Target, the ParE toxin of the parDE type II toxin-antitoxin system from Opitutae (possibly one domain of it): MRIILRREAEIELIAAAQYYESIRPGLGAAFLNEAENAFGALVQFPAQWRVIQANVRRGLLRRFPYAFYYWEKIPREELEILSISHSKRHPLYWISRHES

Starting binder, a 68-residue minibinder: EEEEELSVSEGLAFYRVAAAAAERGEPRSARDRRREVRRKFARGEPVRSPSGMLYTLRGDRLVLRAAR

Structure prediction before any mutation:
């Protein structure tokens, strides 16, 4: 199973990593390590996180206050990461990305 | 010079390659790292992050796979 990163999610990952790197050297890399591990775990258990809207699920990073939003593209056997943002951001801020 | 700015996807992959090199104590130049990422993406070869995640570029989409 493959993980597809939506362009907006790529931008959000870079921005978060740059933010954390500005706080402390190496923290940006730690953020991305944890995000990658969380995305990799979806390959084993794609349904581990609850559906919050339509067929989109919301996952949380363990050490960072960030939520990621994804859905499974059947029959392609792909997971698409629509967004990743601070967990306090409006949970449906990504909704227009799912319509395109 | 033909050195182009990295796209968003290339920039993310470059950041992950740079982190992996730092963990191994291999302070190669940023220019060499950027050329490596671009070469691999052009050939469809994966770029490996420190976590073991494999990055490839399919068209204009970044595709990730967990390494086995």
């Amino acid at each position: 199973m493959r993980i597809i990163l939506r362009r907006e999610a790529e931008i959000e990952l870079i921005a978060a990593a740059q933010y954390y790197e500005s706080i402390r050297p190496g923290l940006g890399a730690a953020f991305l390590n944890e995000a990658e591990n969380a995305f990799g775990a979806l390959v084993q258990f794609p349904a581990q996180w609850r559906v919050i809207q339509a067929n989109v699920r919301r996952g949380l990073l363990r050490r960072f206050p960030y939520a990621f939003y994804y859905w499974e593209k059947i029959p392609r056997e792909e997971l698409e990461i629509l967004s990743i943002s601070h967990s306090k951001r409006h949970p449906l801020y990504w909704i227009s990305r799912h319509e395109s | 010079e033909e050195e182009e700015e990295l796209s968003v996807s290339e920039g993310l992959a470059f950041y992950r390659v740079a982190a992996a090199a730092a963990e191994r104590g291999e302070p190669r130049s940023a220019r060499d790292r950027r050329r490596e990422v671009r070469r691999k993406f052009a050939r469809g070869e994966p770029v490996r992050s420190p976590s073991g995640m494999l990055y490839t570029l399919r068209g204009d989409r970044l595709v990730l796979r967990a390494a086995r």

The site combined a strand and a helical surface of the target. The binder's third strand paired with the target's backbone, L62 with target L5 and L64 with target I3. The binder's first helix laid V8, L12 and Y15 against a surface that included target I11, I14, A17 and L32, while binder R16, S49, S51 and Y55 made polar contacts with target E36. All structures and outcomes described here were computed by structure prediction, and none was measured in a laboratory.

In trial 1, L12F+Y55V+L64G was far inferior to the starting design by the score, and no reliable binding mode emerged. Binder L12 had rested against target I14 and L32, Y55 had hydrogen-bonded to target E36, and L64 had covered target I3 and L5. Phenylalanine may have crowded the helix contact, valine lacks the hydroxyl, and glycine removes a side chain and loosens a strand. Their separate effects were unresolved.

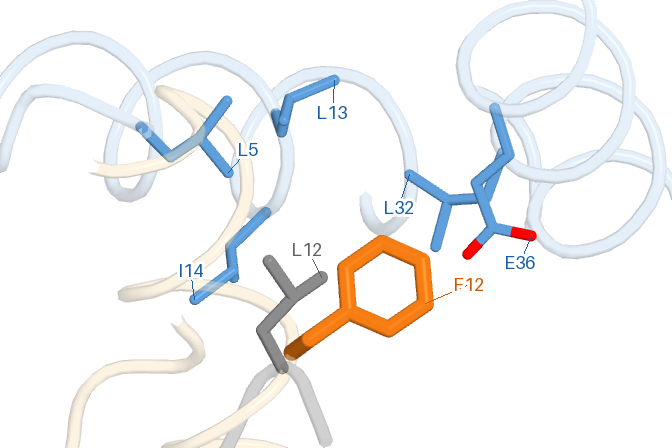
L12F near target L13, I14 and L32, overlaid on the earlier pose, with the old side chain gray, the new one orange and target residues blue. Here and below, any dashes link polar atoms that lie close in one sampled model; the discussion ignores those that don't recur across predictions.

In trial 2, V8P+S51Q+M53W increased predicted affinity and became the current lead. In the second strand, methionine had touched only target E36, whereas tryptophan also reached target I3, F39 and G40, plausibly covering more nonpolar surface. The longer Q51, in a loop, kept the hydrogen bond to target E36 and added bonds to target N37 and the N33 backbone. P8 stayed against target R7 and I11 but lost E10. No substitution could be credited alone.

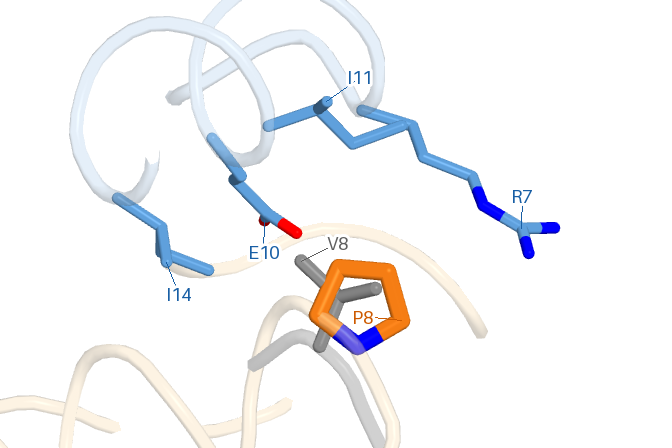
V8P with target R7, E10, I11 and I14.

For L62I+L64Y, in trial 3, predicted binding was reduced. Both residues kept their strand pairing, but the side chain at 62 exchanged contact with target L5 for E10, and Y64 touched target I3 in addition to L5 and F39. That extra contact brought no net benefit, perhaps because a bulky, hydroxyl-bearing ring suited the nonpolar patch poorly, or because isoleucine covered target L5 less well.

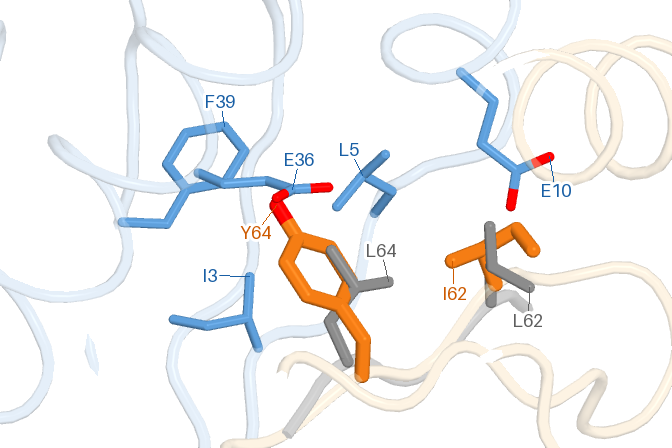
L62I+L64Y with target I3, L5, E10 and F39.

Y55R+V63L came out far behind the current lead in the prediction in trial 4, and the binder could not be placed with certainty. Y55 had both lain against target E36 and hydrogen-bonded to it. Arginine offers a complementary charge, but may have been too flexible to replace the ring. Leucine also favors strands less than valine, which had contacted target R2 and I4.

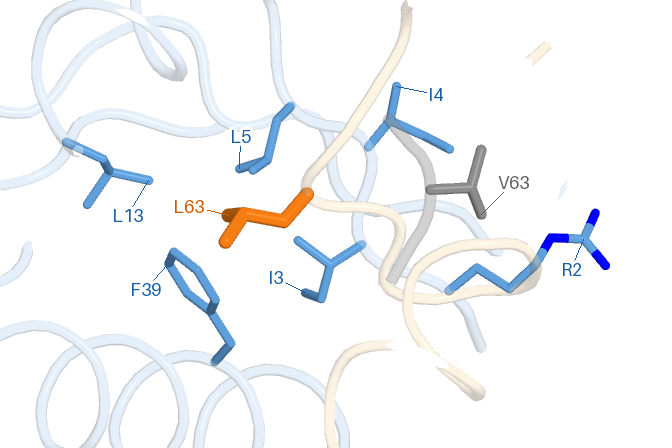
V63L, overlaid on the earlier pose, with target R2, I3 and I4.

In trial 5, S49K+L62G sharply decreased predicted affinity and left the complex ill-defined. S49, in the first strand, had hydrogen-bonded to target E36, and lysine may have been too long for that spot despite its positive charge. Glycine at 62 removed the side chain lying on target L5 and could have destabilized the strand pairing.

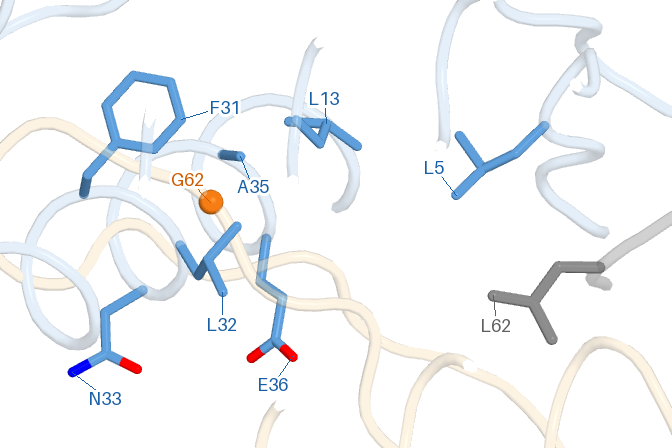
L62G, overlaid on the earlier pose, with target L5, L13, L32 and E36.

Trial 6, R16F+L64Y, was computed to be strongly unfavorable, with no dependable pose. Binder R16 had formed a salt bridge with target E36 and a hydrogen bond with target N33, neither of which phenylalanine can supply. Because a variant carrying L64Y had remained docked in trial 3, the loss of arginine was a likely contributor.

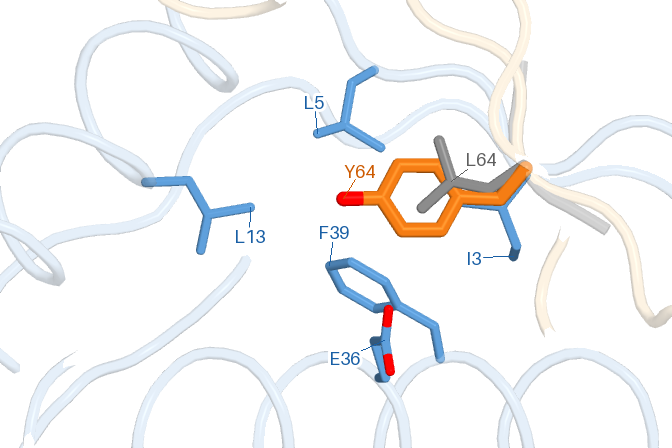
L64Y with target I3, L5, E36 and F39.

With Y15M+Y55D, in trial 7, predicted binding was greatly reduced and the arrangement of the chains became uncertain. Y15 had lain against target A17, G28 and L32 and hydrogen-bonded to target E21 and the A17 backbone, and methionine has neither its ring nor its hydroxyl. Aspartate at 55 put a negative charge where tyrosine had met target E36, probably causing repulsion.

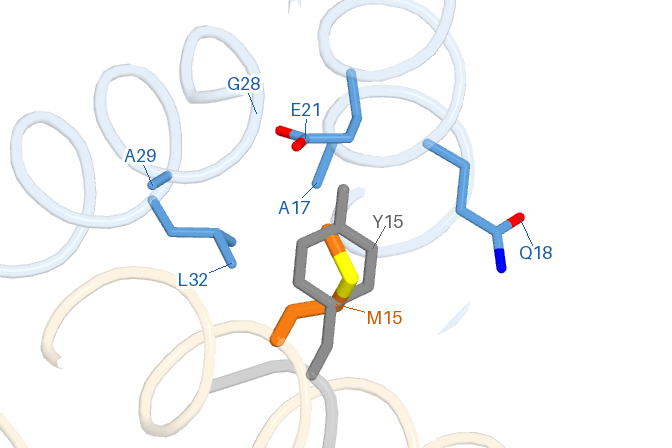
Y15M with target A17, E21, G28 and L32.

The single substitution R16K was inferior by the score in trial 8. Lysine preserved the salt bridge to target E36 and the hydrogen bond to N33, but lost contact with target L32. Binder Q51 also lost its contacts with target N33, and Y15 its bond to the target A17 backbone. Positive charge alone thus seemed insufficient, and arginine's broad guanidinium group may have helped organize this region.

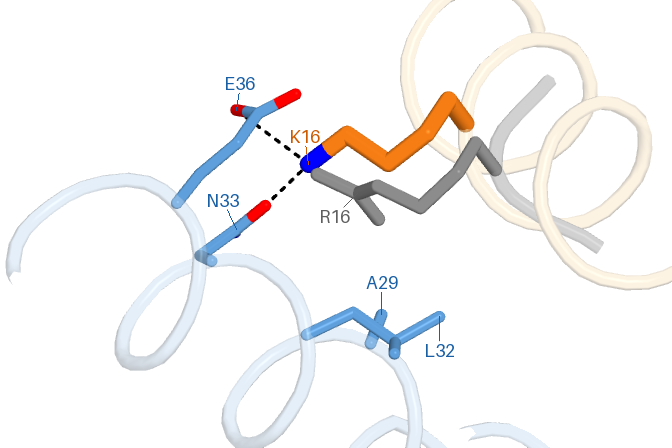
R16K with target L32, N33 and E36.

In trial 9, R61M+V63I+L64Y fell far behind in the prediction, yielding no trustworthy complex. All three positions lay in the pairing strand. Methionine could not keep the salt bridge between binder R61 and target E80, and the larger residues at 63 and 64 may have crowded the target's R2 to L5 segment. L64Y had now appeared in three unfavorable variants, though never alone.

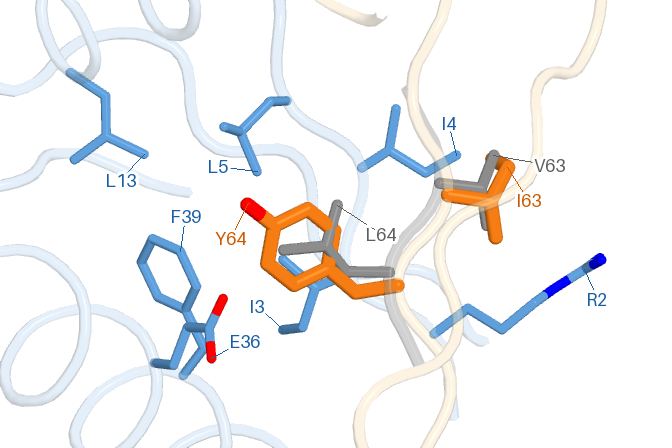
V63I+L64Y with target R2, I3, I4, L5 and F39.

In trial 10, G11Q improved predicted binding and was carried forward. Glycine in the first helix had only grazed target I14, whereas glutamine lay against it. Binder Y15 gained a hydrogen bond and side-chain contact with target Q18, while giving up its A17 contacts and its bond to E21. Filling the gap probably helped, as may glutamine's greater preference for helices.

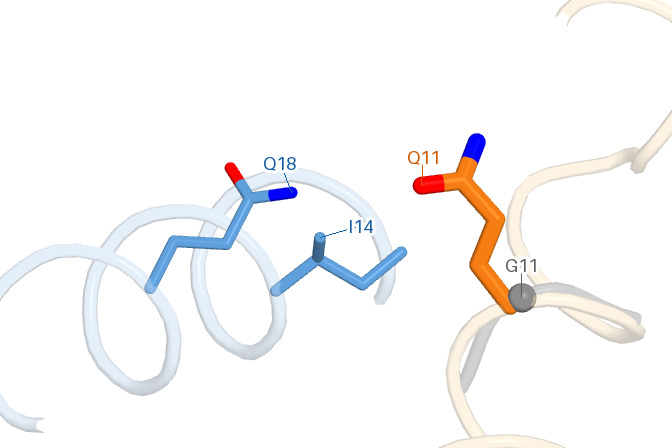
G11Q with target I14 and Q18.

A66P left predicted binding essentially unchanged in trial 11 and was not kept. Neither residue made lasting contact with the target. Proline often disrupts strands, but this position lay beyond the paired segment, which may explain the tolerance.

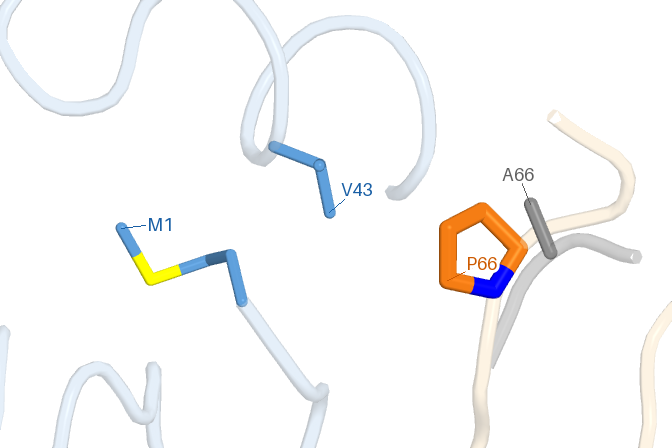
A66P with target M1 and V43.

Trial 12, R58Y+R61H, scored about level with the current lead, which was retained. Y58, in the second strand, removed a positive charge near target R2 but made no persistent contact. H61 touched target I4 and relieved the like-charge proximity to target R6 and K73, while losing the E80 salt bridge. These effects may have offset each other, and the salt bridge did not appear essential.

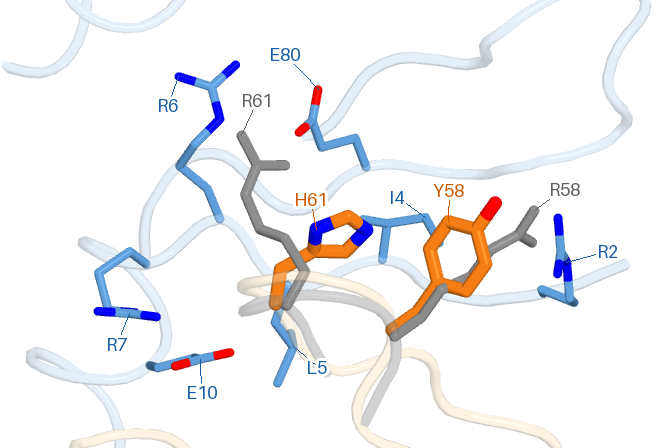
R58Y+R61H with target R2, I4, R6 and E80.

In trial 13, E1N was computed to be favorable and became the current lead. It removed a negative charge at the binder's N terminus, but neither glutamate nor asparagine engaged the target consistently, so the contacts did not explain the gain.

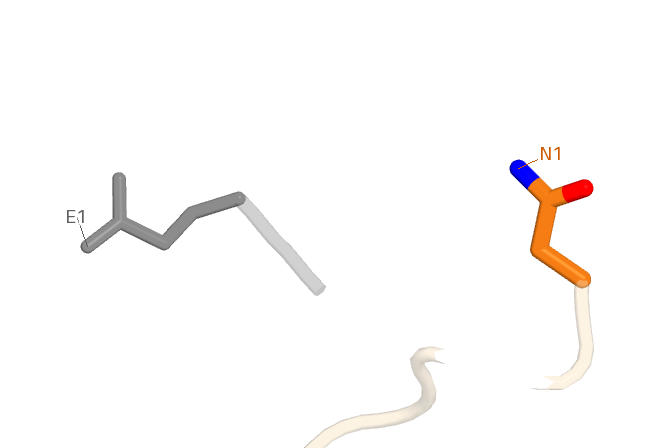
E1N, with the old binder overlaid on the new pose and no target residue close enough to draw.

Predicted affinity increased with L12I+P27R in trial 14, and both substitutions were kept. Isoleucine remained against target L13 and I14 but exchanged L32 for E10. Along the same helix, binder P8 regained contact with target E10, Q11 hydrogen-bonded to target Q18, and Y15 reached target I14, although L64 in the pairing strand lost target L5. The branched side chain may have seated the helix better. Loop residue 27 stayed clear of the target, but an indirect contribution could not be excluded.

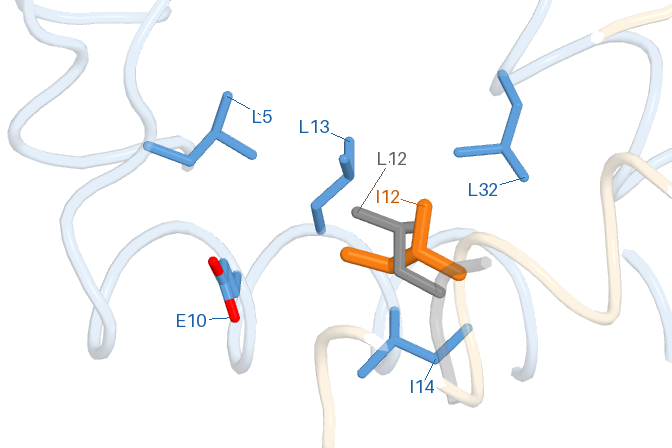
L12I with target E10, L13, I14 and L32.

For S9A+D32A, in trial 15, predicted binding was about the same, and the current lead stood. Binder S9 had hydrogen-bonded to target E10 through side chain and backbone, whereas alanine only brushed it. Position 32, in the second helix, lay off the interface. The serine's bonds seemed to add little, unless D32A compensated for their loss.

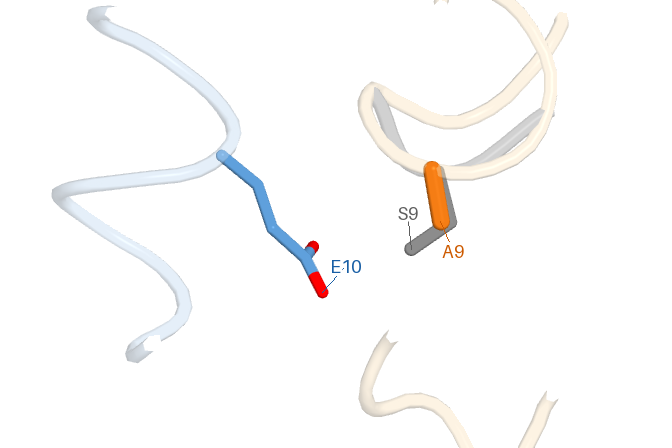
S9A with target E10.

In trial 16, E26D+D32A+R43N made no appreciable difference to the prediction and was not adopted. These loop and second-helix positions had no sustained contact with the target before or after substitution, consistent with the neutral outcome.

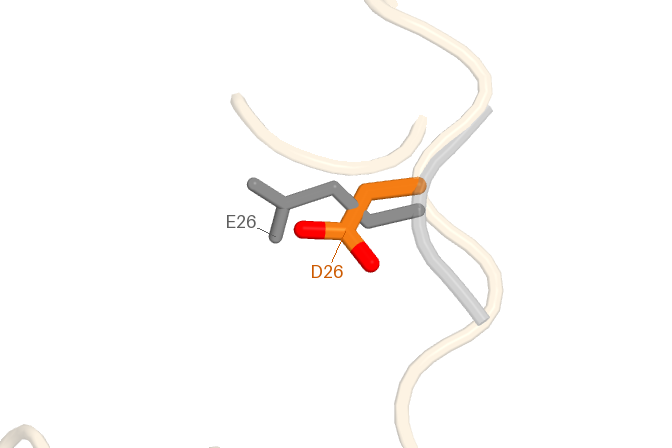
E26D, with no target residue close enough to draw.

The best design came from trial 14 and carried E1N+V8P+G11Q+L12I+P27R+S51Q+M53W. It was far superior to the start by the score, and its interface was predicted with confidence.

Final binder: NEEEELSPSEQIAFYRVAAAAAERGERRSARDRRREVRRKFARGEPVRSPQGWLYTLRGDRLVLRAAR

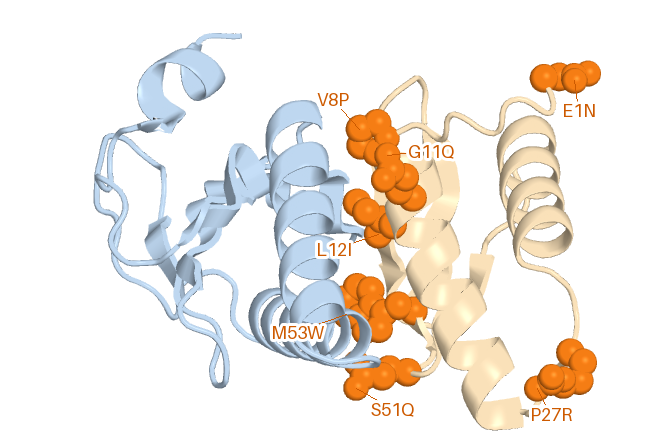
The final complex, with the target pale blue, the binder pale orange and side chains that differ from the start shown as orange spheres.

Overall, the predictions favored a binder that held three parts of this target together. Along target I3 to L5, they favored a paired strand with L62, V63 and L64, and every variant that put glycine, a different aliphatic residue or tyrosine there fared worse, always alongside other changes. Against target E10, L13, I14 and Q18, they favored a closely fitted helix, with glutamine rather than glycine at 11, a branched aliphatic residue at 12 and tyrosine at 15. Around target E36, they favored arginine over lysine at 16, accompanied by hydrogen-bond donors at S49, Q51 and Y55, and a large aromatic residue at 53 reaching target I3 and F39. Only the preferences at 11 and 16 among these were isolated by single substitutions. The predictions argued for avoiding loss of the Y15 or Y55 ring, an acidic residue beside target E36, and the assumption that any positive charge would suit that glutamate. They were more tolerant at binder positions 9, 58, 61 and 66 and at the second-helix positions tested.